A tryptophan, with its broad two-ring side chain, sits in a helix of our target, the YubB ferredoxin-like domain-containing protein from Megasphaera. An arginine lies next to it and a tyrosine-rich strand runs nearby. Facing them is a minibinder of 63 residues. Every structure and outcome here is a computed prediction, and none has been tested by experiment.

Target sequence: MANHVQNVLLVERQATQAVRKYVQRPENLFDFTTILPLSNASLEEKIRCWGTKENAMGAVFHKEDGSFSFQTLNAPPLPVIEQLSKKFPNCTFTLRWADEGGGICGEAAYRNGYEQYSLYPADGTRWQEELYELCWGQPMYIEGVNQPCKN

Starting binder: MKKLKKRKLKVVYDDDGSIEEFDYDDDDFIIEYIKSIAKKKGYNRFYVTEDEDGNLILRPIKK

Predicted structure:
Amino acid sequence: MANHVQNVLLVERQATQAVRKYVQRPENLFDFTTILPLSNASLEEKIRCWGTKENAMGAVFHKEDGSFSFQTLNAPPLPVIEQLSKKFPNCTFTLRWADEGGGICGEAAYRNGYEQYSLYPADGTRWQEELYELCWGQPMYIEGVNQPCKN
Amino acid sequence: MKKLKKRKLKVVYDDDGSIEEFDYDDDDFIIEYIKSIAKKKGYNRFYVTEDEDGNLILRPIKK
């Protein structure tokens, strides 16, 4: 059973419309094939070239902050974001991701094909919890370990 | 009256063992500091941990 990774990609405001037009297809608002086309690719080729085994799923564009959200299987699509940054070399692209359990999480920024920085939080850190909440829209930790702050 | 505990960002450089510490109150400061380190010192990858007091520890990693 595949593990879903939620991705949130922030695009600089001056480029959001151009990037939207570049990456969208009728069935997918963030289609990896526009960025790194693959023809009849095997699973191994997708993992090597895209960093993940399937195209983006459930892509949404968020007008309020100019970000995309989409899911991938087992890993974030870092090579795809790196390549996208080459197409828009004056823009920084920031990807944040967290899987369903939060154990696969991180943040990386790319500009003109170069990693500007990347962060890999350890389990149990606030950074992990914040990435999870950003990606999934809900707290990471389990209800029932709450302490009563006010009763 | 309840006061929030101040948090520290610690940057531990494994190369020479040096440590930098800063008080911080939001994550935007951390990101801007990381960008500054990446530009000035050439570290672009960071492992993030927490100590027992909840302070964030950045461990720059060479690529």

That tryptophan is the target's W127, and the binder's D27, I30, I31 and L56 gather around it. Binder residues 44 to 48 pair, backbone to backbone, with the target's S118 to A122, while I31, I34 and K35 of the binder's helix rest against the target's Y117. Each step makes one edit to the current lead, the best design so far, and is judged against it.

## Step 1: E50I

Q: Is E50I likely to make the binder stickier toward the target?

A: No, it is predicted to be less sticky. The binder's E50, in its third strand, lies against the target's T125 and R126, with a hydrogen bond to the R126 backbone and a salt bridge to its side chain. Isoleucine's side chain can form neither bond, which may be why this variant has no reliable placement on the target. E50 stays.

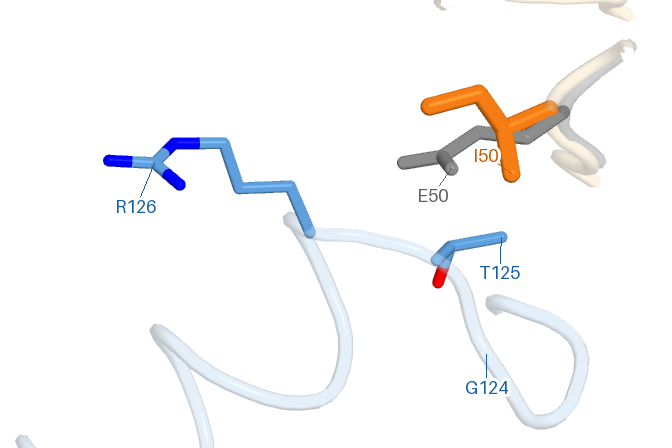
E50I beside the target's G124, T125 and R126, with the old side chain gray, the new one orange and target residues blue. These views use one predicted model apiece and draw its polar contacts as dashes; the text follows the consensus of the predictions, so the two can differ.

## Step 2: E50V

Q: How's binding affected by E50V?

A: Negatively, according to the prediction. Valine is smaller than isoleucine but just as unable to bond with the target's R126 through its side chain, and again the binder's position is uncertain. Lost polarity seems a likelier cause than bulk. The edit is dropped.

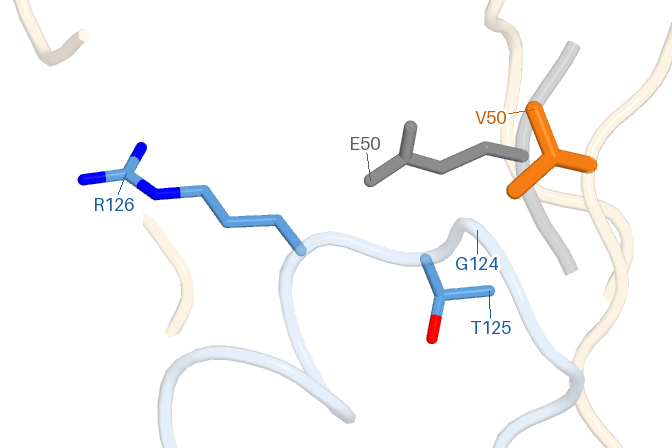
E50V with the target's G124, T125 and R126.

## Step 3: P60A

Q: Would P60A disrupt binding to the target?

A: No, it enhances predicted binding. Position 60, in the binder's fourth strand, makes no lasting contact with the target as either residue, so contacts do not explain the gain. Perhaps alanine, which has the backbone NH that proline lacks, suits this strand better. P60A enters the current lead.

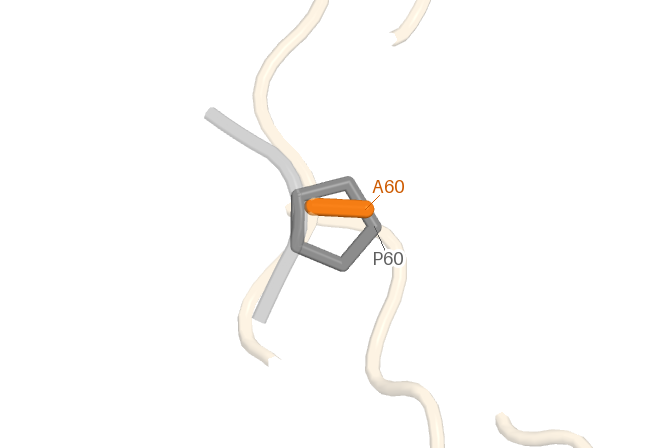
P60A, with no target residue near enough to be drawn.

## Step 4: F46I

Q: With F46I, does the binder become less sticky toward the target?

A: No, it is expected to be about equally sticky. The binder's F46, in the third strand, makes backbone hydrogen bonds with the target's S118 and Y120 and leans on L119. Isoleucine does all of this too, suggesting that the aromatic ring is dispensable. With nothing gained, the current lead keeps F46.

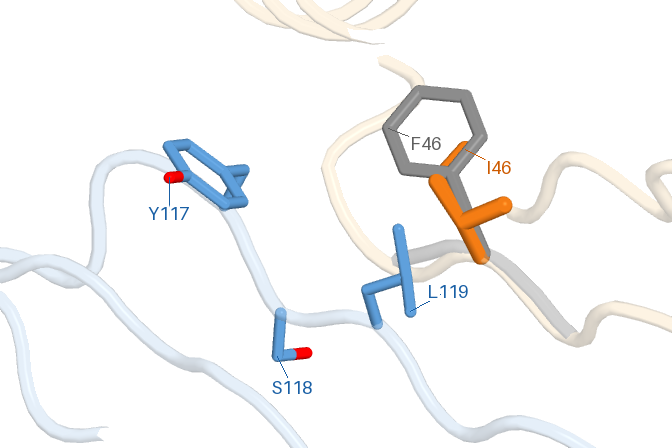
F46I beside the target's Y117, S118 and L119.

## Step 5: R45E

Q: Is R45E likely to make the binder stickier?

A: No, it is predicted to be far less sticky. In the current lead, R45 of the third strand rests on the target's Y120, whereas the glutamate variant finds no convincing way to dock. The target's E115 is nearby, so repulsion between two acids is a plausible cause. R45 is retained.

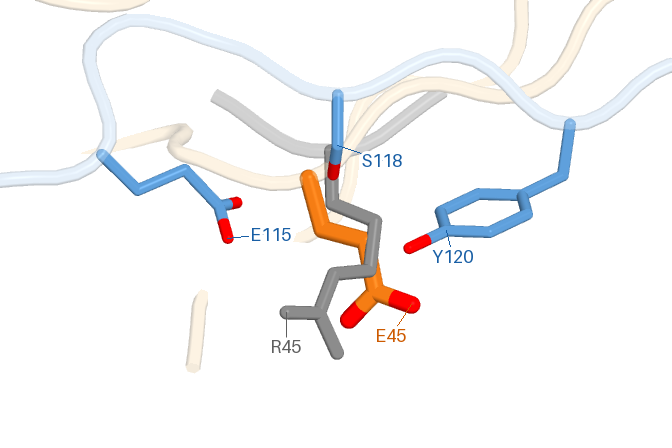
R45E, laid onto the earlier design's pose, with the target's E115, S118 and Y120.

## Step 6: E50D

Q: How does E50D affect binding?

A: It doesn't, really, in the prediction. Like glutamate, aspartate touches the target's T125 and hydrogen-bonds to the backbone of R126. Elsewhere, the binder's D27 gains contact with the target's W127. A carboxylate apparently serves at position 50 even on a side chain one carbon shorter. The current lead is unchanged.

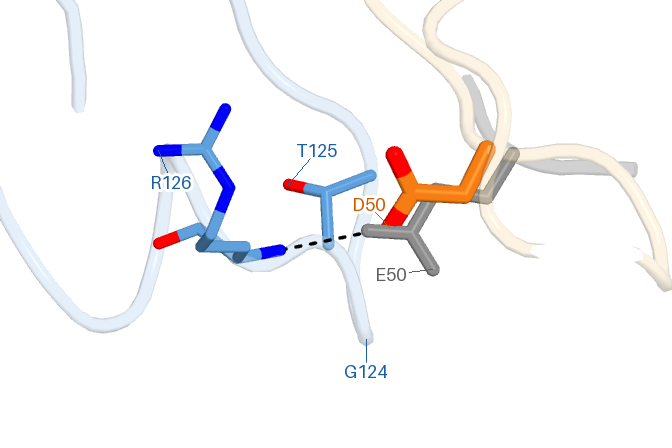
E50D next to the target's G124, T125 and R126.

## Step 7: R45I

Q: Would R45I disrupt binding?

A: Yes, modelled binding is weakened. Where arginine lies against the target's Y120, isoleucine meets L119 and W127 instead. This change of partners suggests that the binder has shifted into a different, less favorable arrangement, so new hydrophobic contacts need not mean progress. The edit is set aside.

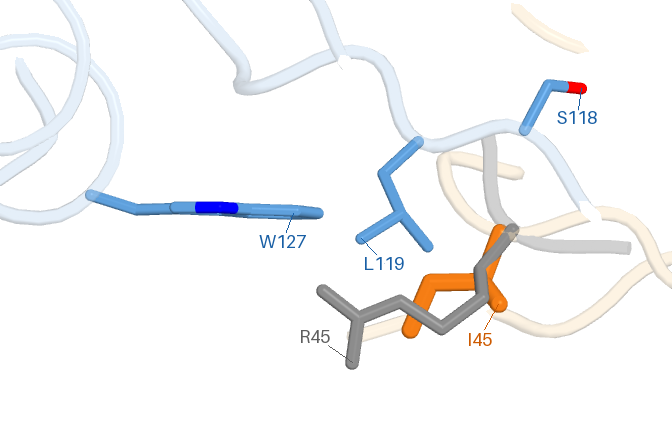
R45I, with the old binder laid onto the new pose, beside the target's S118, L119 and W127.

## Step 8: D27F

Q: Can you tell whether the D27F variant is less sticky toward the target?

A: It is predicted to be stickier. D27, in the binder's helix, forms a salt bridge with the target's R126 but also sits near the like charge of E130. Phenylalanine gives up the bridge and settles against W127 and E130, and the binder's V48 now reaches W127 too. Covering the tryptophan and removing a repulsion probably outweigh the lost charge pair. D27F is carried forward.

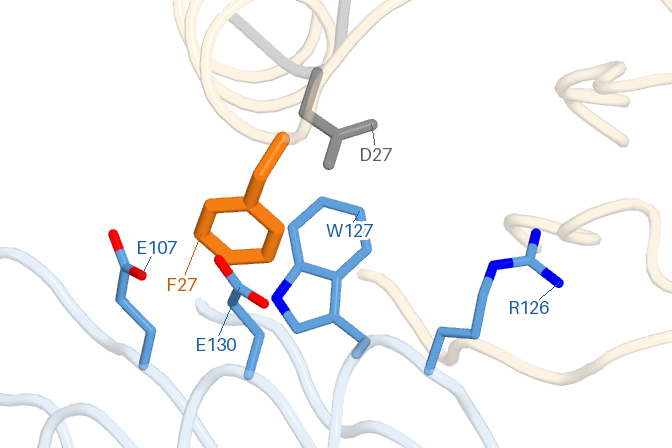
D27F among the target's E107, R126, W127 and E130.

## Step 9: I30V

Q: Should we expect I30V to make the binder stickier?

A: Yes, we expect it to be stickier. This position in the binder's helix touches the target's W127 both before and after losing a carbon, while a salt bridge between the binder's K63 and the target's E115 disappears. The smaller side chain may fit the ring more comfortably, but the contacts give no clear reason. I30V joins the current lead.

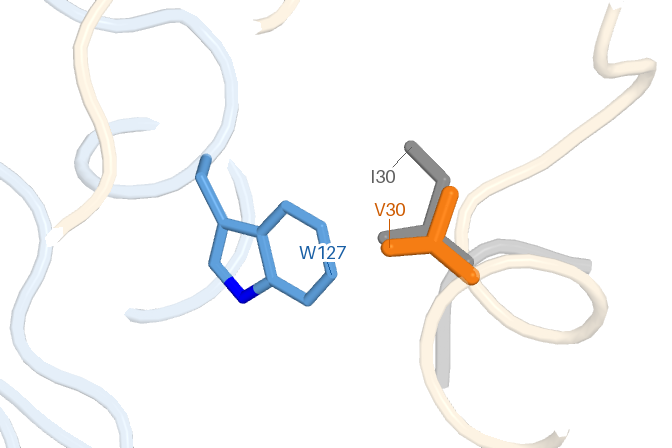
I30V beside the target's W127.

## Step 10: R45P

Q: How's binding affected by R45P?

A: Positively, as computed. In the current lead, R45 has a salt bridge to the target's E115, a hydrogen bond to S118 and contact with Y120. Proline simply nestles against S118 and Y120. Next door, the binder's N44 gains a hydrogen bond to the target's E115 and contact with Y117, and it now bonds to the S118 backbone through its side chain in place of its own backbone.

Positive charge is evidently not required at position 45. Since glutamate and isoleucine both fare poorly, the benefit may come from the way proline's compact ring shapes the local backbone. R45P is kept.

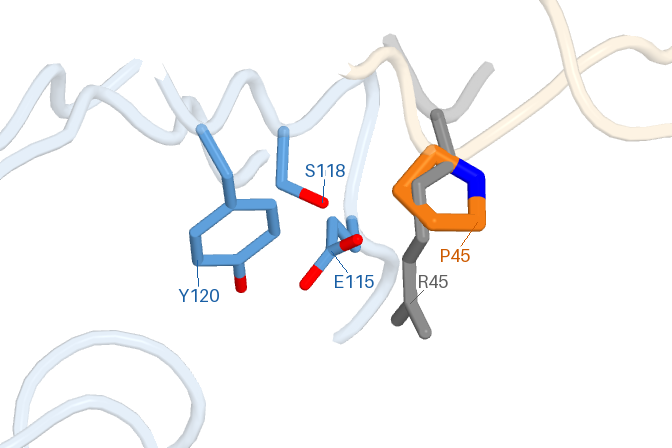
R45P with the target's E115, S118 and Y120.

## Step 11: F46T

Q: Would F46T disrupt binding to the target?

A: Yes, predicted binding is severely disrupted. The binder's F46 pairs with the target's S118 and Y120 through backbone atoms that threonine also has, yet the variant cannot be placed with any certainty. Isoleucine is tolerated in step 4 and branches at the same carbon as threonine, so the likely trouble is a side chain too small and polar to support the strand. F46 stays.

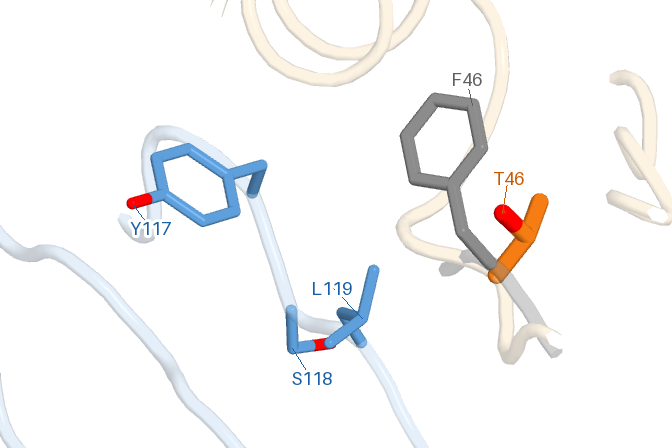
F46T, laid onto the earlier design's pose, with the target's Y117, S118 and L119.

## Step 12: E50W

Q: With E50W, does the binder become less sticky?

A: Yes, far less sticky in the prediction. The binder's E50 touches the target's T125 and hydrogen-bonds to the R126 backbone, and with tryptophan no dependable complex emerges. The large ring presumably cannot stand in for a carboxylate as a hydrogen bond acceptor. The edit is discarded.

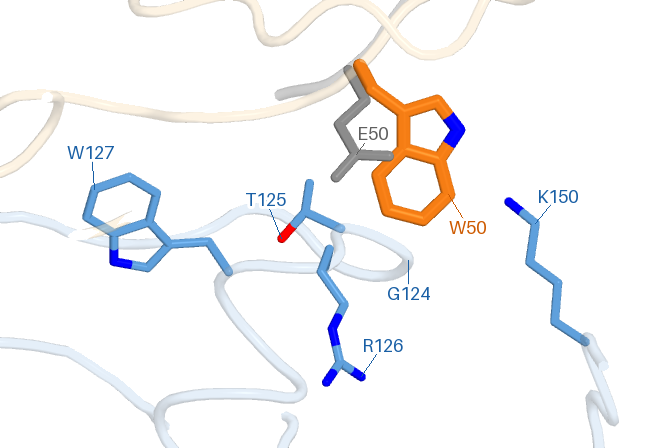
E50W with the target's G124, T125, R126, W127 and K150.

## Step 13: E50L

Q: Is E50L likely to make the binder stickier toward the target?

A: No, it is predicted to be much less sticky. Leucine is close to glutamate in size, yet the contacts with the target's T125 and R126 give way to an uncertain placement. Every hydrophobic replacement tried here loses ground while aspartate holds level, which points to the acidic group and its hydrogen bond. The current lead keeps E50.

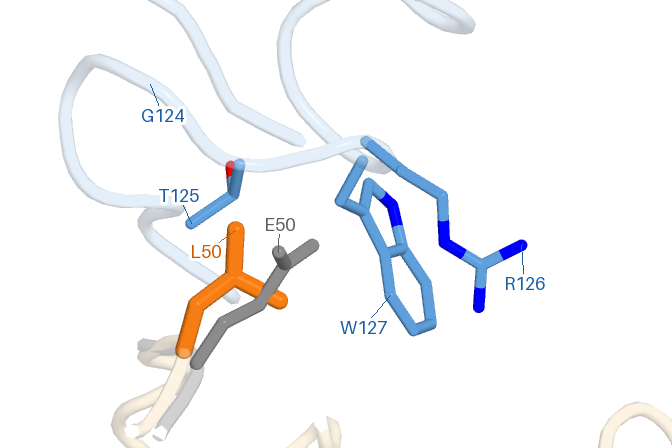
E50L, laid onto the earlier design's pose, near the target's G124, T125, R126 and W127.

## Step 14: L58Y

Q: What does L58Y do to binding?

A: It greatly weakens predicted binding. L58, in the binder's fourth strand, only grazes the target's L119, and the tyrosine variant has no well-defined bound position. So light a contact hardly explains the loss. The larger ring and its hydroxyl may disturb the binder's own packing. L58 is retained.

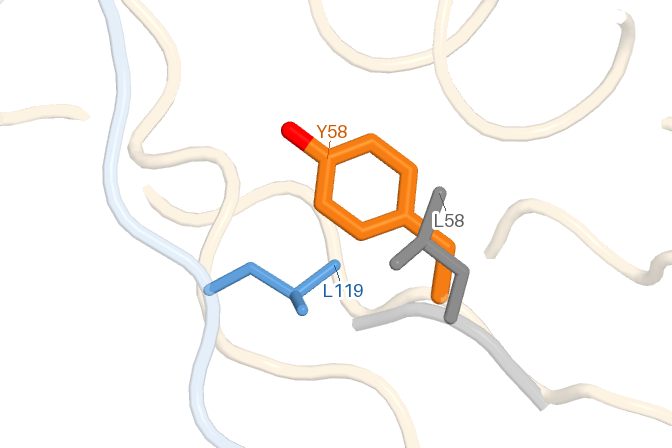
L58Y, laid onto the earlier design's pose, with the target's L119.

## Step 15: A38R

Q: Would A38R disrupt binding?

A: Yes, modelled binding is badly disrupted. A38, in the binder's helix, just brushes the target's Q116 and Y117, and with arginine there is no trustworthy docking. A long, charged side chain may simply lack room where a methyl group fits. A38 stays.

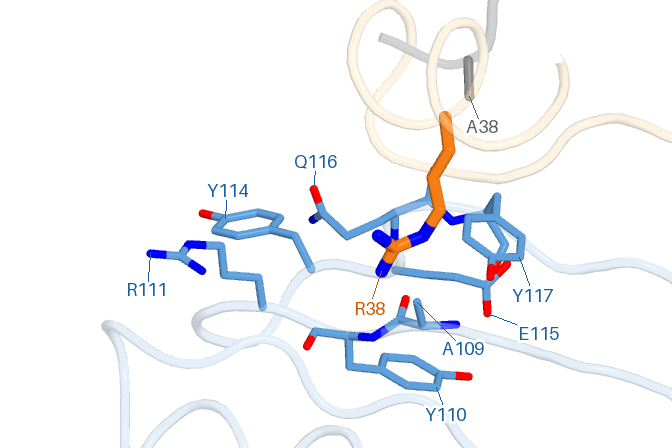
A38R, laid onto the earlier design's pose, with target residues including R111, E115, Q116 and Y117.

## Step 16: F27D

Q: With the F27D variant, does the binder become less sticky toward the target?

A: Yes, it is expected to be less sticky. The binder's F27 lies against the target's R126, W127 and E130. Aspartate still touches W127, but it returns a negative charge to the neighborhood of E130, and the binder's V48 loses its contact with W127. This reversal supports our reading of step 8, now with I30V and R45P present. F27 is kept.

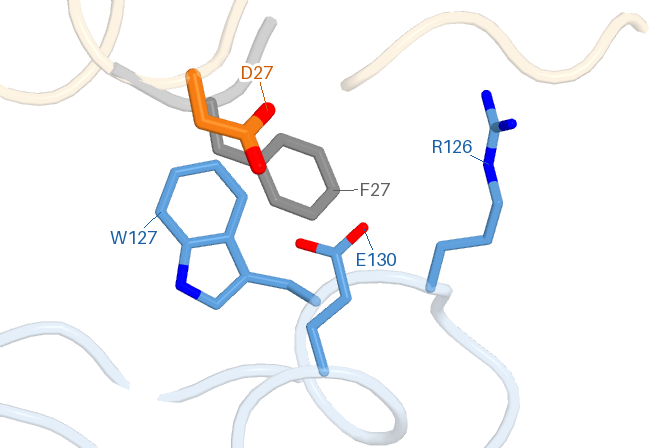
F27D beside the target's R126, W127 and E130.

## What the target wants

The best design overall is the one reached in step 10. It carries D27F, I30V, R45P and P60A, is predicted to bind far better than the starting design, and has a confidently modelled interface.

Final binder: MKKLKKRKLKVVYDDDGSIEEFDYDDFDFVIEYIKSIAKKKGYNPFYVTEDEDGNLILRAIKK

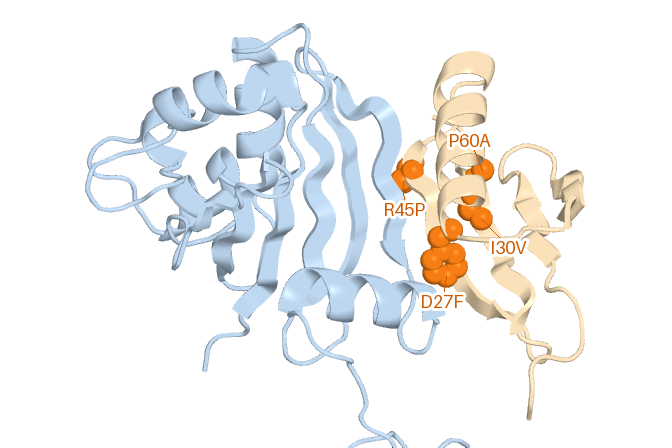
The whole final complex, with the target pale blue, the binder pale orange and the side chains that differ from the start as orange spheres.

The predictions favor a hydrophobic cover for the target's W127, built from the binder's F27, V30, I31, V48 and L56. Position 27 does better with an aromatic ring than with an acid near the target's E130, and position 30 does better with valine than with isoleucine. Along the same binder helix, I31, I34 and K35 lie against the target's Y117, though no edit tests them.

They also favor a binder strand whose F46 and V48 pair with the backbone of the target's S118, Y120 and A122. Binder position 46 calls for a sizeable hydrophobic side chain, such as phenylalanine or isoleucine. Proline is the best residue tried at 45, with its neighbor N44 bonding to the target's E115 and S118. At binder position 50, the preference is for glutamate or aspartate, hydrogen-bonded to the backbone of the target's R126.

On the binder, the predictions argue against hydrophobic residues at 50, glutamate or isoleucine at 45, and threonine at 46. They also warn against arginine at 38 and tyrosine at 58, where light contact with the target need not mean there is room for a larger side chain.